# Substitutions in a minibinder against an RNase H domain protein

The target was an RNase H type-1 domain-containing protein from the Microgenomates group.

Target sequence: MQNYLSIYCDGGARGNPGPAAAAFVVEKSGKVIYKESSFLGKATNNTAEYSAARLALAWLQKQNDIPKQVEVIMDSELVVKQLLGIFKVKNENLRNFYYSVKSIEKNIPTKIIYKSVPRIKNKIADFLVNETLDENS

Starting minibinder sequence: MNIEELVPAEVRRALGEALERAAKYFNGEEERKLRKEYRFFARFLMYLEREWAAGGDPEELKGLAAKAYRGFESFAAELLRQSLERRRRAQ

Structure prediction before any mutation:
Amino acid sequence: MQNYLSIYCDGGARGNPGPAAAAFVVEKSGKVIYKESSFLGKATNNTAEYSAARLALAWLQKQNDIPKQVEVIMDSELVVKQLLGIFKVKNENLRNFYYSVKSIEKNIPTKIIYKSVPRIKNKIADFLVNETLDENS
Amino acid sequence: MNIEELVPAEVRRALGEALERAAKYFNGEEERKLRKEYRFFARFLMYLEREWAAGGDPEELKGLAAKAYRGFESFAAELLRQSLERRRRAQ
Repeated sequence: MQNYLSIYCDGGARGNPGPAAAAFVVEKSGKVIYKESSFLGKATNNTAEYSAARLALAWLQKQNDIPKQVEVIMDSELVVKQLLGIFKVKNENLRNFYYSVKSIEKNIPTKIIYKSVPRIKNKIADFLVNETLDENS
Repeated sequence: MNIEELVPAEVRRALGEALERAAKYFNGEEERKLRKEYRFFARFLMYLEREWAAGGDPEELKGLAAKAYRGFESFAAELLRQSLERRRRAQ
């Protein structure tokens, strides 16, 4: 049986644009094994979501023992469909973030599956984002 | 609508007792790490309590609380393992 790594990503801004943060939570076998967050300064909600995915993949790239398959889980259906290639990224600034994520993904010898979930299923990552915003207000 | 409904009192008590036993082995840095992680866990439970009061689904909130508890428990166990290894190498 293969073990999957599930990485829950969330980003958000207070204002659009406004003070923004990104976070990710790594789960293995139903347990949180790592979490990280970062204050982004002023950004849009979509930029923050992409930044969370970028941070998660950058972390994954540094790990020595990666399962053959990793889920990146977000509550933004738009961003997930863009990362899956179902939707085009037309906004020039957002496209730069998209390419940054794809560049890191390309260098990871593992299958990355992007998946969207309802916000309630992403609550730990959401809480990290809000804590980071509160700390930097 | 309080923390006892999210994490039973007996579970919280057992965790507190385990932490006290483990803290005997921690240096200052290890104790600071444990306190920081515990404060995150505690604040998350308080957040879930507010979500419950605002009409959130009790079963989903209890599931999130259980997940956070298991994460904290795993963190504390790993920290203890590292602390014991540090003490062994210092002999």

All structures here were modeled, so every effect on binding is a prediction rather than a measurement.

1. K67Q/R70Q ranked worse than the starting design, which remained the current lead. On binder helix 3, Lys67 had formed a salt bridge with target Glu27 and lain against Val32 and Ile124, while Arg70 only grazed target Gly30. The glutamines removed two positive charges, and the variant could not be placed reliably on the target, leaving the role of each substitution unclear.

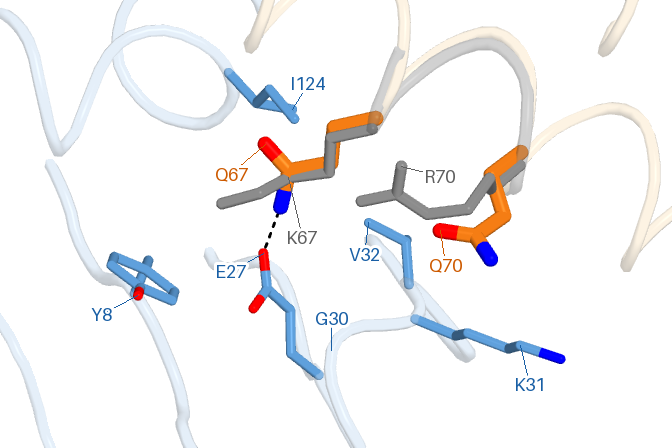
K67Q/R70Q near target Glu27, Gly30, Val32 and Ile124, with old side chains gray, new ones orange and target residues blue. The close-ups each come from a single predicted structure, whose polar contacts are dashed; some don't hold up in repeat predictions, and the text doesn't count them.

2. R70Q/S74V was predicted to improve binding and became the current lead. On helix 3, Gln70 traded arginine's marginal contact for packing against target Lys31 and Val32, plus a hydrogen bond to the Val32 backbone. Ser74 had hardly reached target Lys31, whereas Val74 met target Ile33. An amide suits an exposed strand backbone and valine suits a nonpolar neighbor, so either substitution could have contributed.

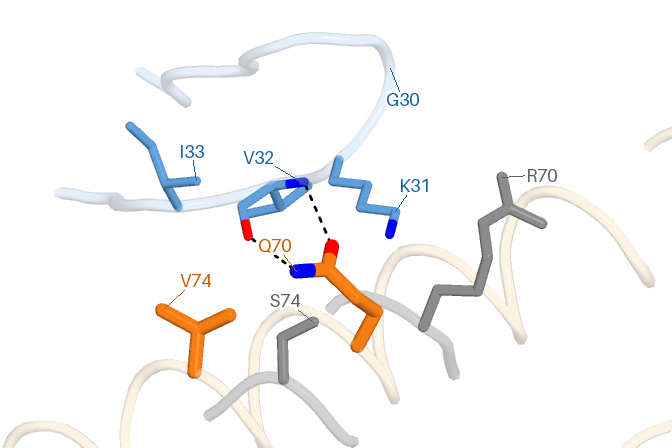
R70Q/S74V with target Gly30, Lys31, Val32 and Ile33.

3. F40V/R43M ranked far worse than the current lead. On helix 2, Phe40 had rested against target Lys35, Phe127, Leu128 and Glu131, while Arg43 met target Phe127 and paired with Glu131. No dependable complex emerged. Valine probably could not cover the surface spanned by the ring, although the arginine's charge was lost at the same time.

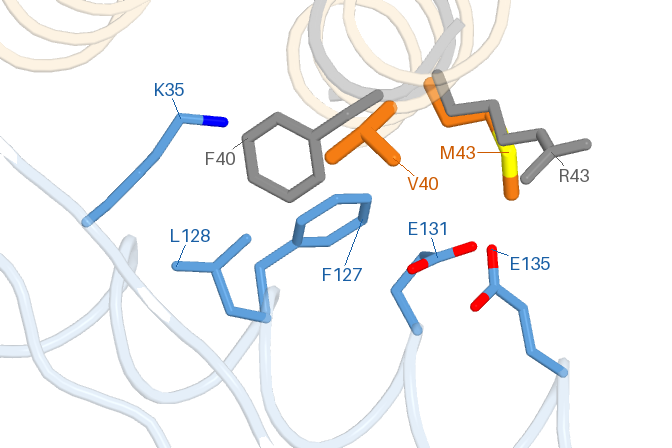
F40V/R43M beside target Lys35, Phe127, Leu128 and Glu131.

4. A14E/K36R left predicted binding about the same and was not kept. Neither alanine nor glutamate at position 14 on helix 1 engaged the target steadily. On helix 2, Lys36 had skimmed target Glu135, and Arg36 made no lasting contact here, consistent with changes outside the core of the interface.

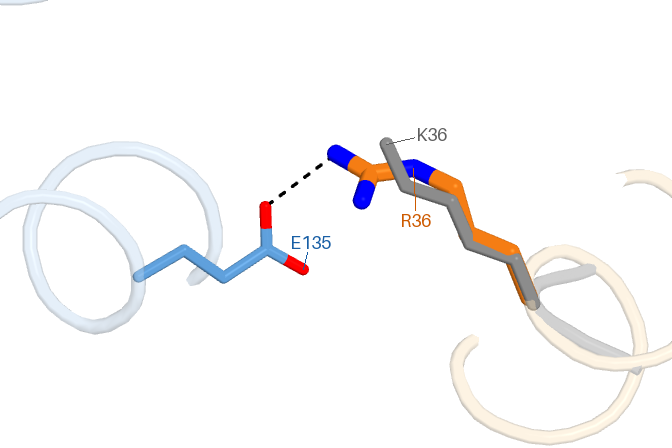
K36R and target Glu135.

5. F44L/E60H was expected to hurt binding greatly and was set aside. Phe44 on helix 2 had packed against target Ile124 and Phe127, and Glu60 on helix 3 against target Ile120. The variant's binding position was uncertain. Leucine is still hydrophobic but lacks the flat aromatic face that may suit this patch, though the histidine could also have mattered.

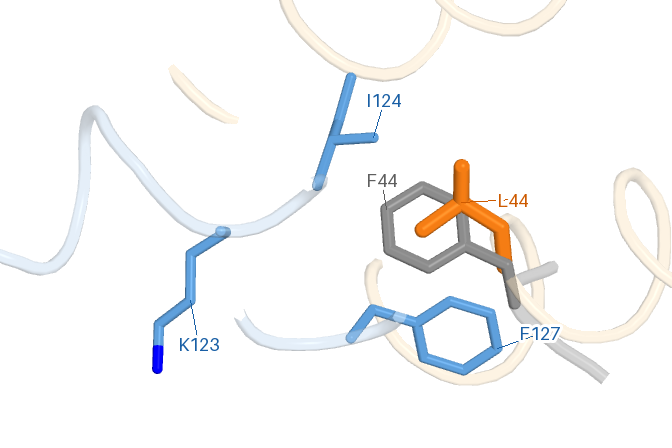
F44L next to target Lys123, Ile124 and Phe127.

6. With F40Y/K67A, the design ranked far worse. Binder Phe40 had covered the target patch around Phe127 and Leu128, and binder Lys67 had reached target Glu27 and Ile124. Tyrosine added a hydroxyl that may be costly to bury, while alanine gave up both reach and charge. Without a trustworthy model of the complex, either explanation remained possible.

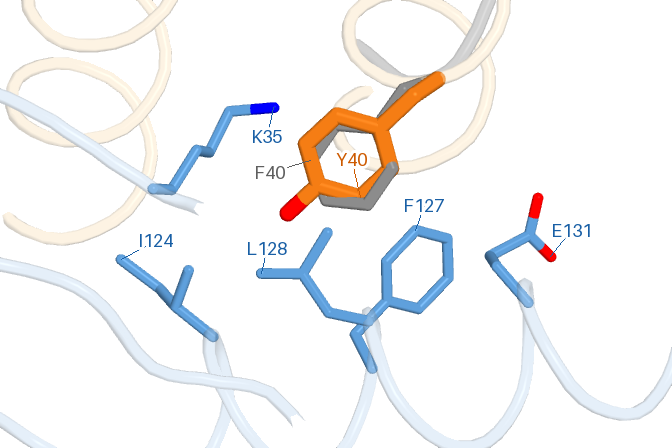
F40Y among target Lys35, Ile124, Phe127, Leu128 and Glu131.

7. F44S/Y47F was predicted to impair binding severely. On helix 2, Tyr47 had hydrogen bonded to target Lys123 and leaned on both Lys123 and Phe127. Phenylalanine lacks that hydroxyl, and a small polar serine offers little to replace Phe44 against target Ile124 and Phe127. No clear binding arrangement was found, but lost nonpolar packing at position 44 would also fit variant 5.

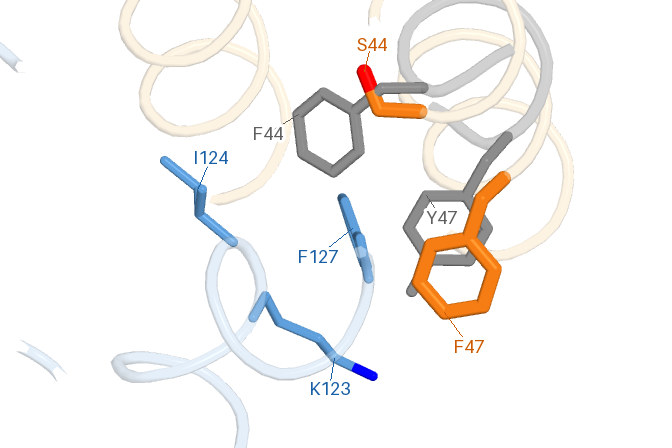
F44S/Y47F with target Lys123, Ile124 and Phe127.

8. K36I/K67Y ranked much worse, and the current lead stood. Binder Lys36 had only brushed target Glu135, whereas binder Lys67 had paired with target Glu27 and touched Ile124. The variant did not dock convincingly. A rigid ring may fit position 67 less well than a flexible polar chain, and the beta-branched isoleucine may also be less favorable within helix 2.

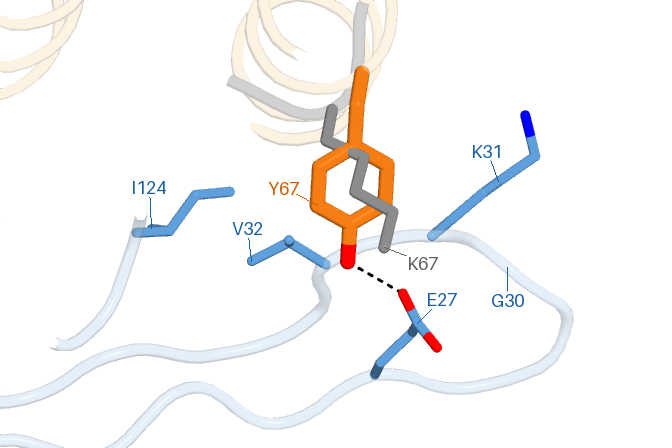
K67Y near target Glu27, Val32 and Ile124.

9. F40V/E60W was expected to hurt binding substantially. It shrank binder Phe40, which had spanned target Lys35 and the helix bearing Phe127, and put a bulky indole where binder Glu60 had met target Ile120. The complex was too uncertain to read new contacts from. A second large setback with Val40 pointed toward the missing ring, without isolating it.

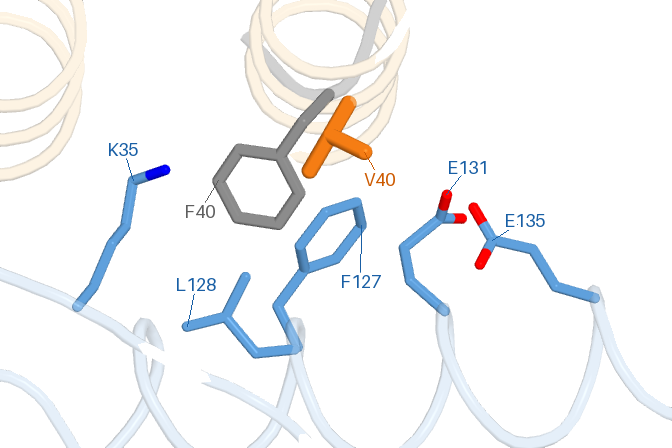
F40V facing target Lys35, Phe127, Leu128 and Glu131.

10. Y47W/L64I ranked worse and was dropped. Binder Trp47 kept contact with target Lys123 and Phe127 and added Asp126, but lost tyrosine's hydrogen bond to Lys123. On helix 3, Leu64 had touched target Lys123 and Ile124, whereas Ile64 touched Ile120 and Lys123. Binder Val74 also gained target Lys31. The new contacts apparently did not make up for a poorer fit at one or both substituted positions.

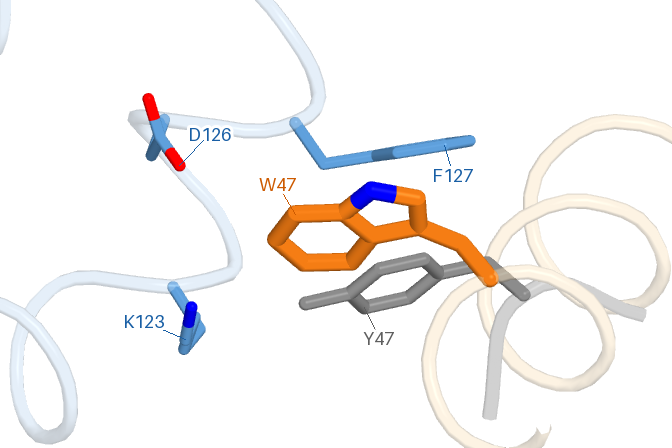
Y47W alongside target Lys123, Asp126 and Phe127.

11. K36R/Y47K ranked better, and both substitutions joined the current lead. Binder Arg36 formed a salt bridge with target Glu135, which lysine had scarcely reached. Binder Lys47 stayed against target Phe127 but gave up tyrosine's contacts with target Lys123, and binder Phe44 now packed against that lysine. K36R had made no apparent difference in variant 4, so the gain may have depended on Lys47 or on the combination.

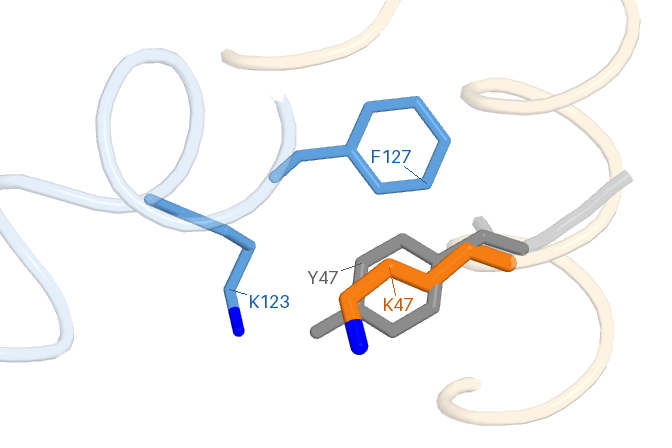
Y47K with target Lys123 and Phe127.

12. K67H/G71F was predicted to impair binding sharply. Histidine is shorter than lysine and mostly neutral, a doubtful replacement for binder Lys67 against target Glu27, Val32 and Ile124. One turn along helix 3, Gly71 had lightly touched target Val32, and a phenyl ring there may have crowded the strand. No reliable bound structure was available to confirm either idea.

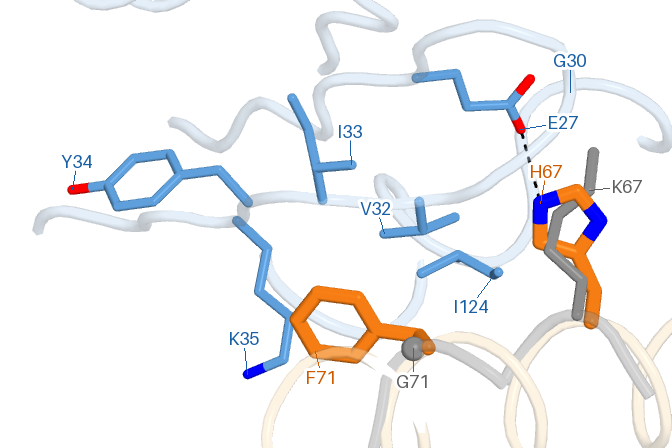
K67H/G71F beside target Glu27, Val32, Ile33, Tyr34, Lys35 and Ile124.

13. Y25N/F41W ranked far better and became the current lead. On helix 2, Phe41 had made no consistent target contact, but Trp41 reached target Val32, Lys35 and Ile124. Binder Arg43 also gained packing against target Glu131. The larger indole plausibly filled space between the target's strand and helix. Position 25 on helix 1 had no steady target contact before or after, making Trp41 the likelier cause, although it was not tested alone.

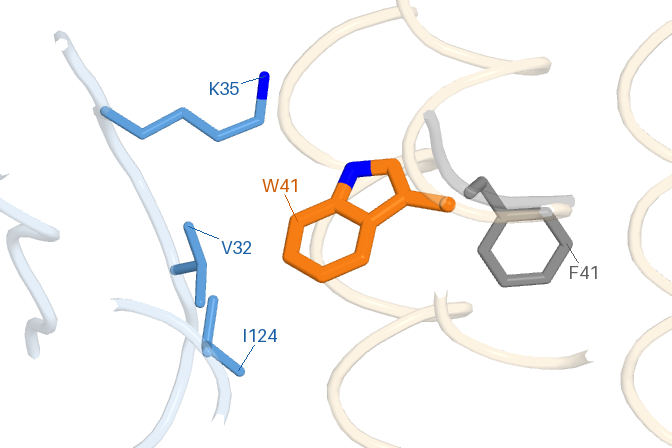
F41W with target Val32, Lys35 and Ile124.

14. E37D/K67Q ranked about level with the current lead and was not adopted. On helix 2, Asp37 preserved glutamate's salt bridge to target Lys35. Binder Gln67 replaced the salt bridge to target Glu27 with hydrogen bonds to Glu27 and the Gly30 backbone, keeping Ile124 but losing Val32. Binder Val74 lost its contact with target Lys31. Hydrogen bonds seemed able to stand in for the charge in this setting, although variant 1 had also carried Gln67 and ranked worse.

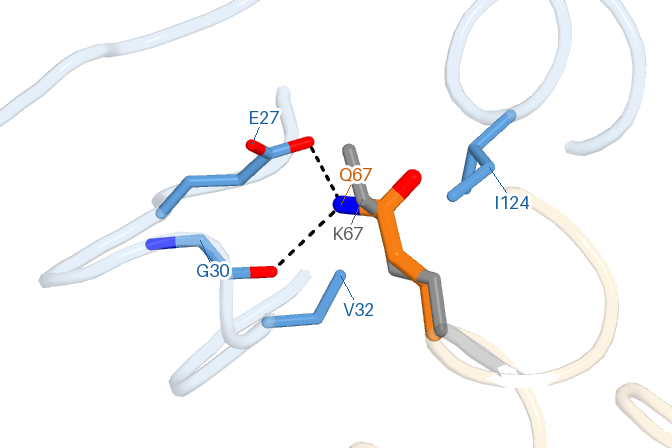
K67Q near target Glu27, Gly30, Val32 and Ile124.

15. F40V/K67W was expected to hurt binding badly. Binder Val40 only grazed target Lys35, Phe127 and Leu128, where phenylalanine had packed, and binder Lys47 lost target Phe127. Binder Trp67 lay against target Tyr8, Glu27, Val32 and Ile124 but could not form lysine's salt bridge. The model supported the idea that valine leaves position 40 underfilled, though the lost polar interaction may have added to the cost.

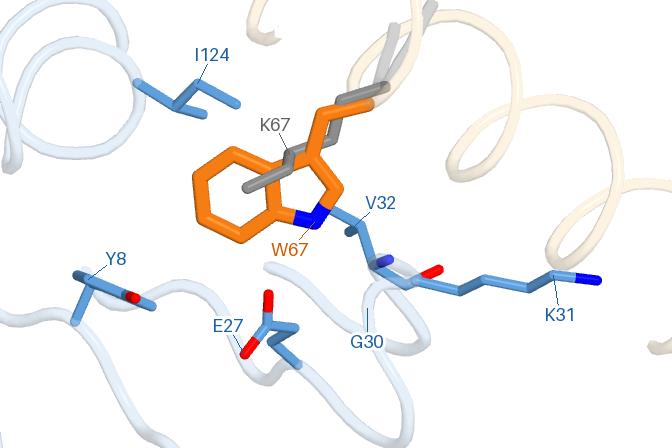
K67W among target Tyr8, Glu27, Val32 and Ile124.

16. E37K/R43E ranked far worse. Both substitutions reversed charges on helix 2, where Glu37 had paired with target Lys35 and Arg43 with target Glu131. The variant found no well-defined place on the target. Repulsion was a reasonable inference, since the original arrangement would have set lysine against lysine and glutamate against glutamate.

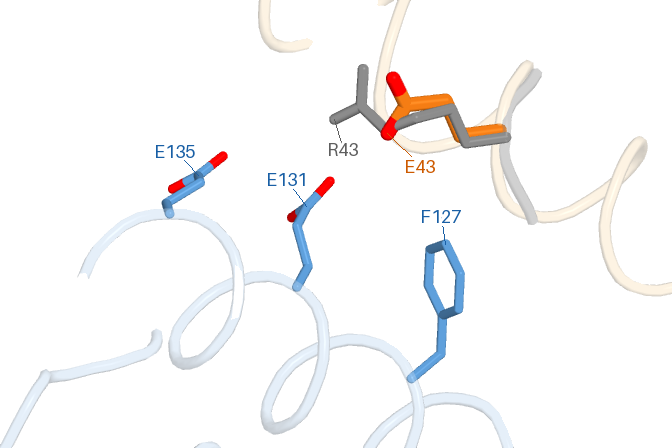
R43E opposite target Phe127, Glu131 and Glu135.

17. R43Y/E60F made little difference to predicted binding and was not carried forward. Binder Tyr43 retained packing with target Phe127 but lost arginine's contacts with Glu131, including the salt bridge. Binder Phe60 settled against target Ile120, which Glu60 only skimmed in the current lead, while binder Lys47 came near the like-charged target Lys123. Added nonpolar contact may have offset the electrostatic costs.

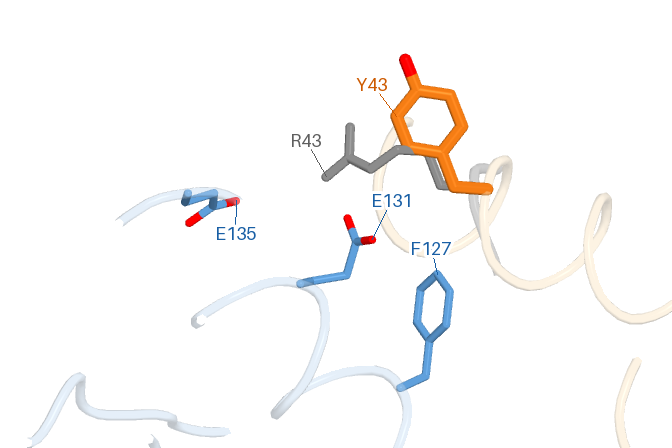
R43Y with target Phe127, Glu131 and Glu135.

18. R36A/E37D was predicted to impair binding greatly and was discarded. Binder Arg36 no longer held a steady target contact in the current lead, and Ala36 made none either. Binder Asp37 kept the salt bridge to target Lys35, and the only loss was binder Lys67's packing against target Val32. These contacts did not explain so large a drop.

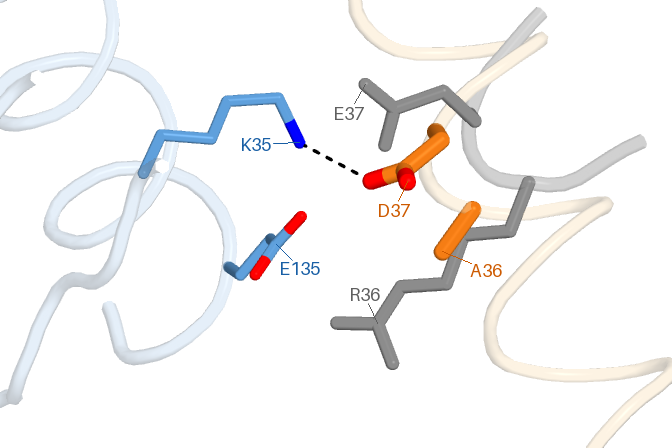
R36A/E37D near target Lys35 and Glu135.

The best design overall was variant 13, which carried Y25N/K36R/F41W/Y47K/R70Q/S74V. It ranked far better than the start, and its interface was predicted with confidence.

Final sequence: MNIEELVPAEVRRALGEALERAAKNFNGEEERKLRREYRFWARFLMKLEREWAAGGDPEELKGLAAKAYQGFEVFAAELLRQSLERRRRAQ

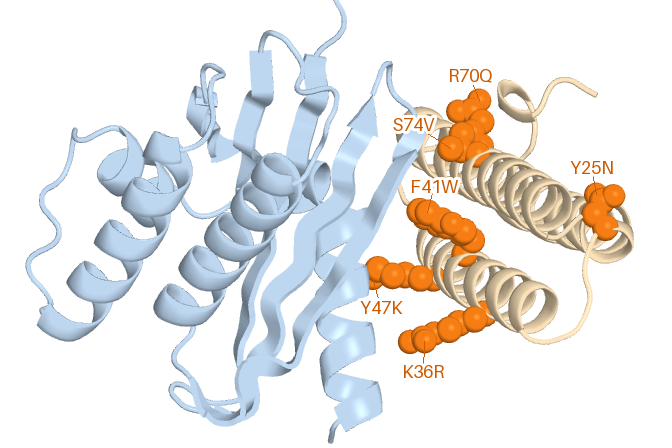
The final complex, with the target pale blue, the binder pale orange and side chains that differ from the start as orange spheres.

For this target, the predictions favor an aromatic core on binder helix 2: Phe40 against target Lys35, Phe127 and Leu128, Trp41 against target Val32, Lys35 and Ile124, and Phe44 against target Ile124 and Phe127. Complementary charges surround it, with binder Glu37, Arg43 and Glu51 pairing with target Lys35, Glu131 and Lys123, respectively, although tyrosine at 43 was tolerated alongside Phe60. Binder Lys47, lying along target Phe127, was favored together with Arg36.

On helix 3, they favor Leu64 against target Lys123 and a flexible polar residue at 67 that can bond to target Glu27, with lysine best supported. Gln70 and a small hydrophobic Val74 were favored as a pair, the valine resting on target Lys31 and Ile33.

The predictions argue against shrinking binder Phe40 or Phe44, placing rings at 67 or 71, reversing the charges at 37 and 43, and combining Ala36 with Asp37. Because every variant carried two substitutions, these preferences for individual positions remain inferences.